# A minibinder for a glutaredoxin domain-containing protein from Actinomycetota

Target: MWLEVSVNEEQHLSGSTEPTDDLPVADGEVHAIVYWRPGCPFCAMLRAGLRLKRVPFREVNIWHDPEAAAFVRSVARGNETVPTVSVGSVSLVNPSAGEVAALVAAARG

Starting binder: MKSREEEFIEEIAAAVIAFFKRNGLDIERYMRRYGGPRSIYFDLPDEVTDDFDRYIERVYLDFVLN

Predicted starting complex, target first:
């Protein structure tokens, strides 16, 4: 019976002050989603540029994520073009870090 | 006189050539084009892929910081 399995709700964790290297962007914070793949020099360049400009972003490796690859095809005219970036409902194909920074800034404002 | 983007593309191209030469790999065997004019990647063996990506990131950072 499933009633006994409901004992796992006991956690009251508070991560009040410990940032981690893998900490995601804050909930509700405007950020970019970067679709990339290994071995792509423009992807490596974009990632480094976004970090340098302190643009909040997350990464999705489409090489092993069929749903992410399908999304990229839907915004890149059927191609799996990387890097591709989305901020909310807006997508940019092969943008510069400056273009992504401007889009994130515009979405915040 | 070159734009900032042209300078970076030339630096990346030189770095890619140097990486393949140092590793004894033929660029033409691994280069793939995907979509637009700057949508390229190198279908490298797994053992070198991480080294390649990290190397390109370092070259980019050195370019923009120096």

All structures and binding outcomes here come from computation, not measurement.

## The second helix and the loops

Q: What do F to Y at binder position 8, D to S at 43 and D to P at 53 do?

A: The variant is predicted to bind much more weakly than the template (the best design so far), and cannot be placed reliably. Binder F8 rests on target M45, D43 grazes target R37, and D53 hydrogen-bonds to the target's G39 backbone. Proline loses that bonding side chain and may distort the helix, though its share of the loss is unknown.

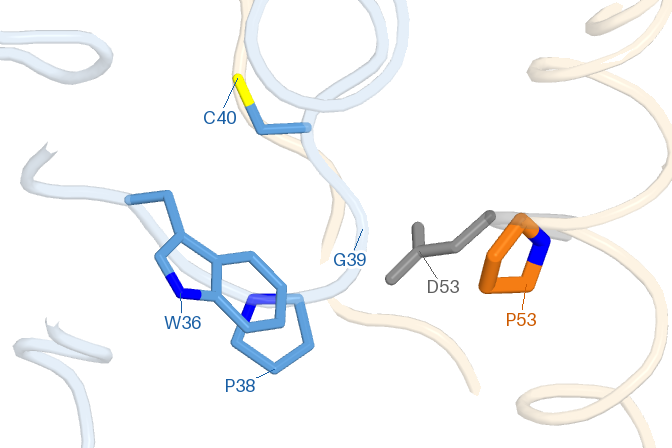
D to P at position 53, overlaid on the template's pose near target P38 and G39, with the old side chain gray, the new orange and target residues blue. These views use one predicted model apiece and draw its polar contacts as dashes; the text counts only contacts that most of the models share.

Q: What about F to L at position 8, Y to Q at 34 and E to R at 57?

A: Predicted binding is far weaker, with no dependable pose. The template's Y34 lies against target E80 and T81, and its E57 forms a salt bridge with target R47. Reversing that charge could turn attraction into repulsion.

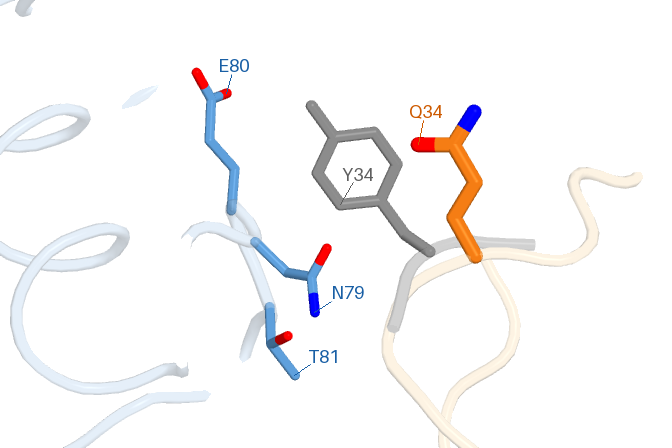
Y to Q at position 34, overlaid on the template's pose beside target E80 and T81.

Q: How does F to Y at position 52 fare alone?

A: It scores below the template, and its placement is uncertain. Binder F52 sits against target G39 and P41, a snug spot that may leave no room or partner for an added hydroxyl.

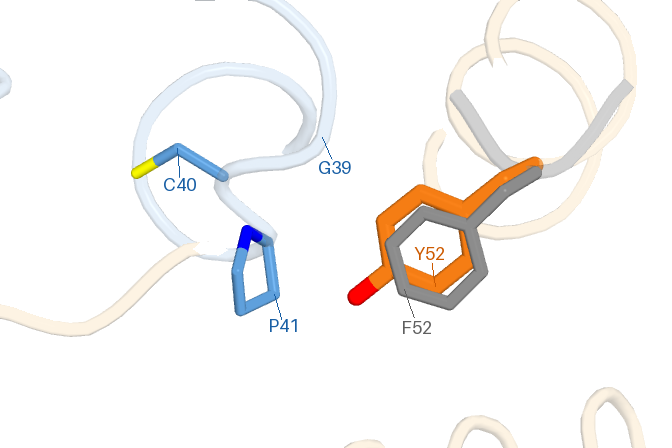
F to Y at position 52, near target G39 and P41.

Q: What follows from I to L at position 40, F to Y at 42 and Y to M at 60?

A: This variant scores far below the template and has no reliable pose. Binder I40 and F42 both meet target P41 from a strand, while Y60 covers target M45, A48 and G49. Methionine may cover that shallow surface less well than a ring.

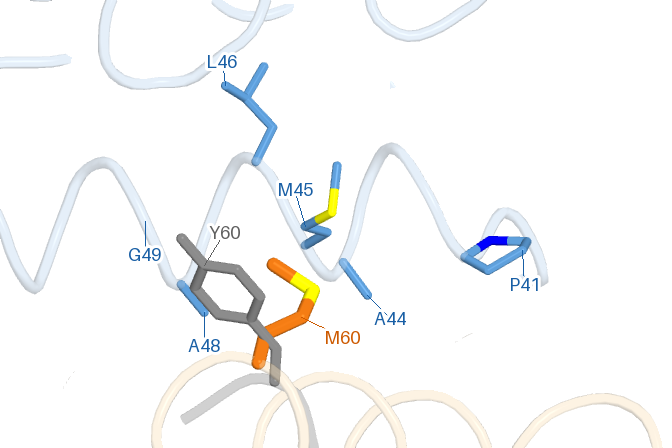
Y to M at position 60, overlaid on the template's pose by target M45, A48 and G49.

Q: And R to K at position 38, I to L at 56 and E to D at 57?

A: Predicted binding is much weaker, and no trustworthy pose emerges. Binder R38 leans on target F42, I56 fits against target P41 and A44, and E57 reaches target R47. Each mutation keeps its chemical class, so shape and reach probably matter somewhere among them.

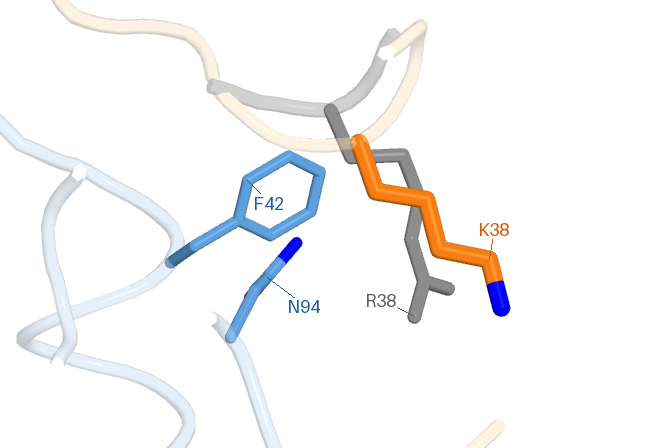
R to K at position 38, beside target F42 and N94.

## The first helix and the central strand

Q: What comes of F to L at position 8 with D to E at 46?

A: The pair is predicted to bind much more tightly and becomes the template. Binder L8 meets target M45 as F8 did, position 46 has no steady contact either way, and binder L61 gains one with target L52. Leucine may fit better, or glutamate may steady the second helix, but this round cannot separate them.

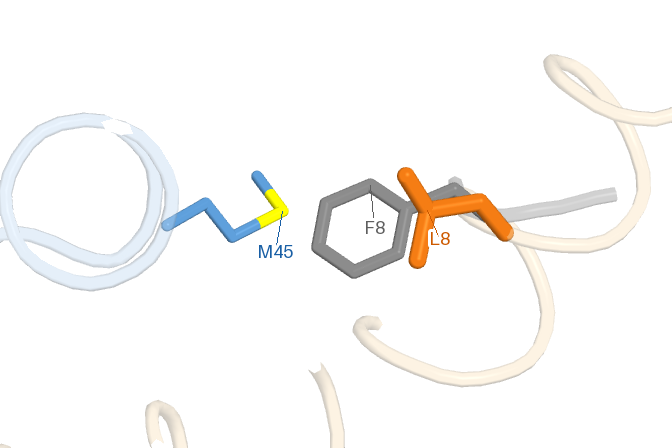
F to L at position 8, next to target M45.

Q: How do V to L at position 16, F to Y at 42 and Y to F at 60 compare?

A: They score far below the template. Binder L16 presses on target P41, which V16 only brushed, and positions 42 and 60 keep their partners. Binder R38 loses its contact with target F42, but such modest changes hardly explain the drop.

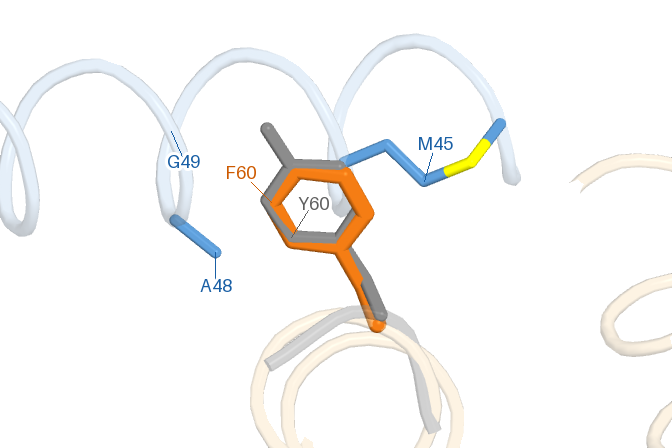
Y to F at position 60, by target M45, A48 and G49.

Q: What happens with Y to E at position 34 and E to R at 57?

A: Predicted binding is far weaker, leaving the pose unresolved. The template's Y34 touches target E80, and its E57 pairs with target R47 and R51. In that arrangement, both mutations would bring like charges together.

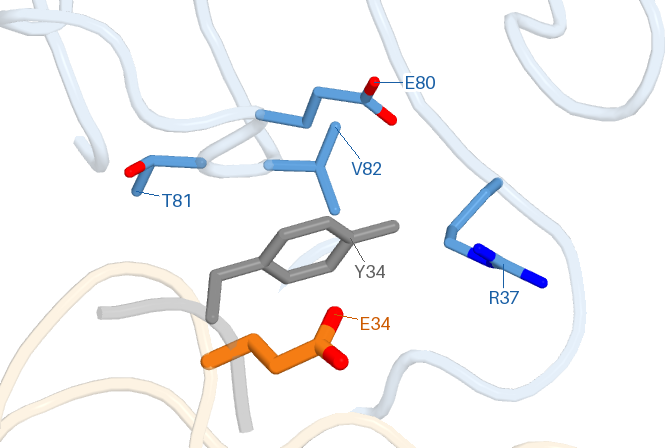
Y to E at position 34, overlaid on the template's pose near target E80 and T81.

Q: What about I to W at position 12, I to Y at 40 and Y to W at 60?

A: The variant is predicted to bind much more weakly, with no credible placement. Binder I40 only skims target C40 and P41, but I12 and Y60 both touch target M45, where two tryptophans could be too crowded.

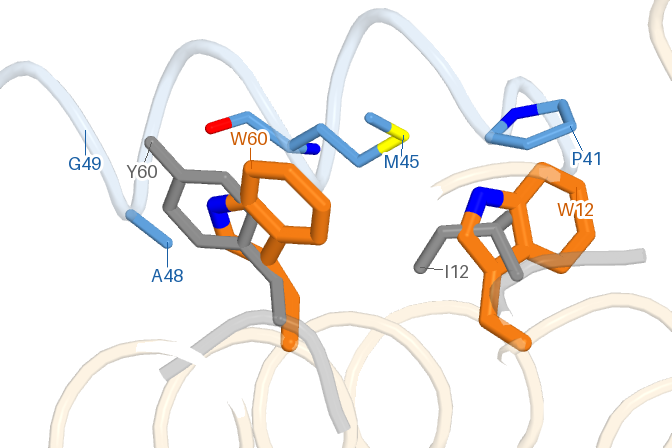
Y to W at position 60 and I to W at 12, around target M45 and A48.

Q: What do S to H at position 39 and D to W at 53 do?

A: They score far below the template, without a reliable pose. Binder S39 just reaches target T81, while D53 rests on target P38 and bonds to the G39 backbone. Tryptophan cannot accept that hydrogen bond and may be too bulky here.

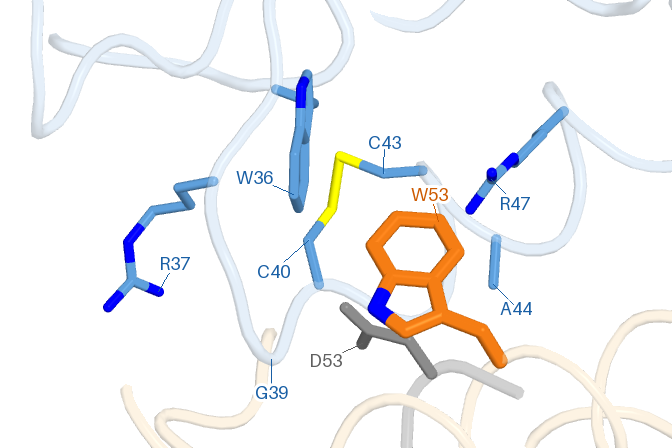
D to W at position 53, near target R37, G39 and C40.

Q: How do I to Y at position 9, I to Y at 40 and T to A at 49 fare?

A: Predicted binding is stronger, and all three enter the template. Binder Y9 adds target M45 to its contact with target F42, and Y40 settles on target P41 and F42. Binder A49 still meets target P38, though L61 leaves target L52. Broader ring packing plausibly helps, but no mutation is isolated. The earlier variant with Y40 probably suffered from its tryptophans.

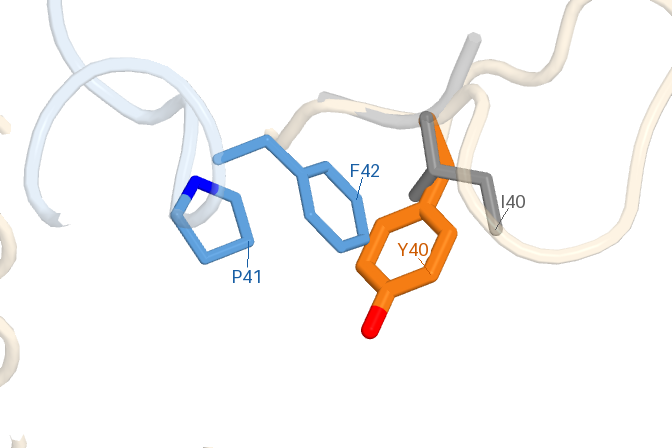
I to Y at position 40, beside target P41 and F42, with the old binder overlaid on the new pose.

## The loop at positions 34–39 and the second helix's far end

Q: What does G to P at position 35 do alone?

A: It scores above the template and is carried forward. The glycine has no steady target contact, the proline lightly touches target N79, and binder L61 regains target L52. With so little new contact, a stiffer loop is a plausible explanation.

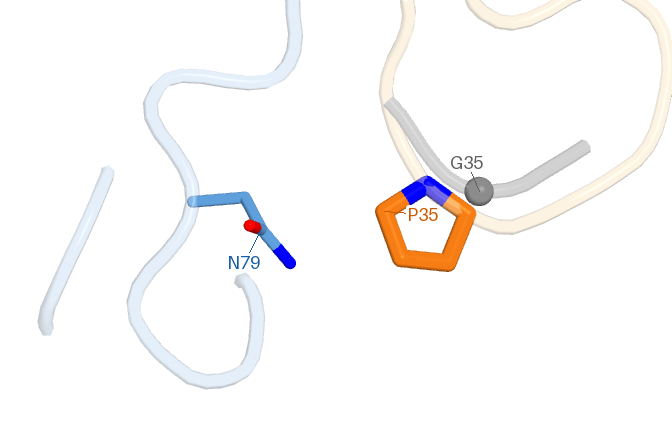
G to P at position 35, near target N79.

Q: What follows from Y to Q at position 34, E to R at 57 and Y to E at 60?

A: The variant is predicted to bind more weakly, and the binder shifts. Its Q34 keeps target T81 but loses E80. Binder E60 leaves the target's M45 patch for salt bridges with R47 and R51. Binder R57 pairs with target D22 and E59 but lies near those same arginines. The new bridges apparently fail to offset losses that include binder Y9's contact with target F42.

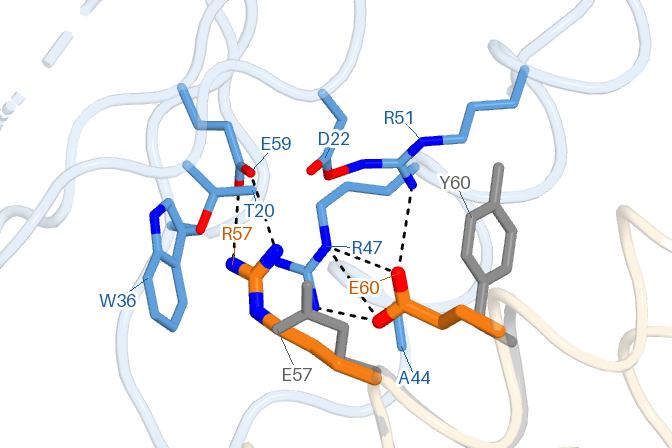
E to R at position 57 and Y to E at 60, among target D22, R47, R51 and E59, with the old binder overlaid on the new pose.

Q: And S to M at position 39, Y to E at 60 and V to L at 64?

A: Predicted binding is much weaker. Binder M39 firms up light contacts with target T81 and N94, L64 does likewise with target L52, and E60 pairs with target R51. Yet the pose moves, pulling binder L8 off target M45, and Y9 and R38 off target F42.

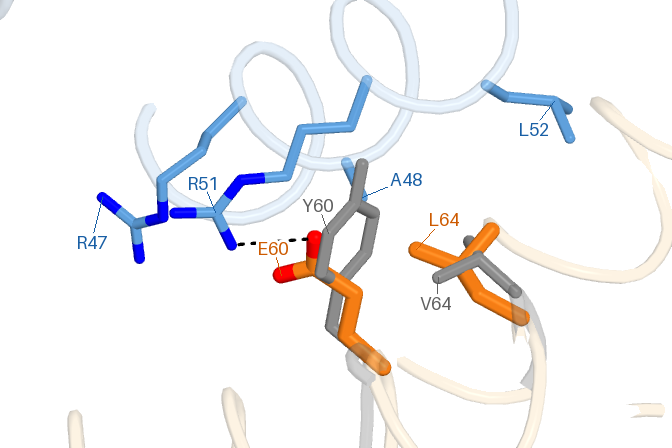
Y to E at position 60 and V to L at 64, near target R51 and L52, with the old binder overlaid on the new pose.

Q: What does Y to E at position 60 do by itself?

A: It scores far below the template. The glutamate abandons target M45 and G49 and pairs with R47 and R51. As the binder shifts, its A49 loses target P38, its F52 loses target P41, and its R38 loses a backbone hydrogen bond to target N94. The tyrosine thus seems to hold the wider interface in register.

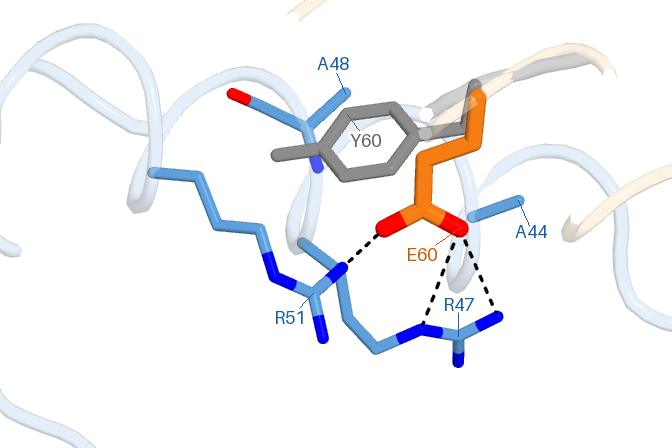
Y to E at position 60, by target R47 and R51, with the old binder overlaid on the new pose.

Q: What if Y to Q at position 34 accompanies Y to E at 60?

A: Again, predicted binding is far weaker than the template's. Binder Q34 trades a hydrogen bond to the target's E80 backbone for one to V82, while E60 pairs with the same arginines and the same three contacts disappear. The earlier variant that also has R57 loses less, so that arginine may help in a shifted pose.

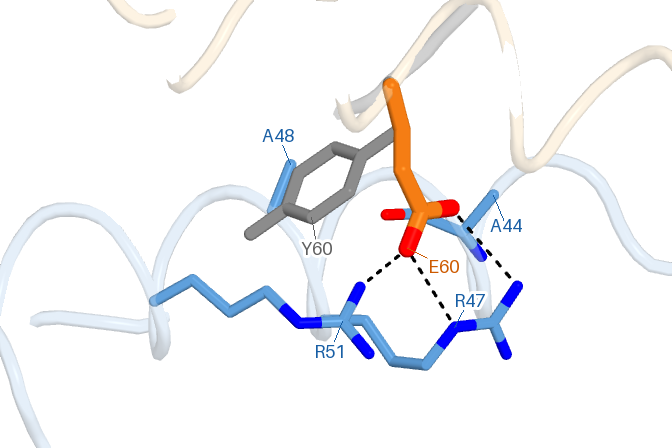
Y to E at position 60, near target R47, A48 and R51, with the old binder overlaid on the new pose.

## The whole interface

The best design carries L8, Y9, P35, Y40, E46 and A49, and is predicted to bind much more tightly than the starting binder.

Final binder: MKSREEELYEEIAAAVIAFFKRNGLDIERYMRRYPGPRSYYFDLPEEVADDFDRYIERVYLDFVLN

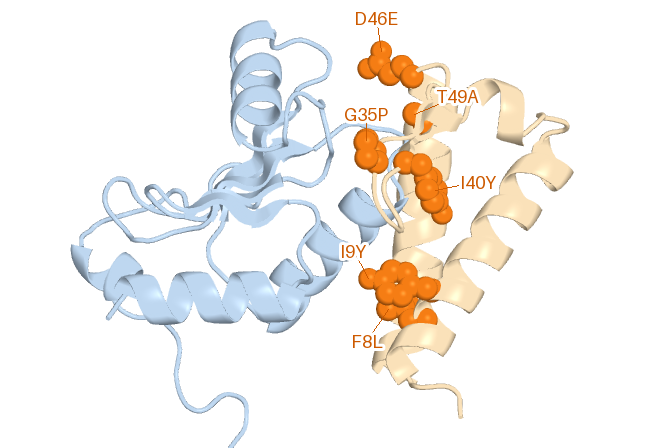
The final complex, with the target pale blue, the binder pale orange and side chains that differ from the start as orange spheres.

Q: What does this target want from a binder?

A: The predictions favor nonpolar cover over target P41, F42, M45 and A48. Binder Y40, F52 and I56 surround P41, Y9 and Y40 meet F42, and L8, I12 and Y60 gather on M45. Leucines at 61 and 65 extend the cover to target L52.

Polar contacts frame this patch. Binder F42's backbone and D53 hydrogen-bond to target G39, Y34 bonds to target E80, and the acids D43 and E57 pair with target R37 and R51. Proline is favored at loop position 35.

Single mutations argue against tyrosine at 52 and, strongly, glutamate at 60. Combined mutations suggest caution with tryptophan at 12 or 60, with replacing D53, and with a positive charge at 57 in this pose. Above all, the predictions favor keeping the central packing over trading it for extra salt bridges.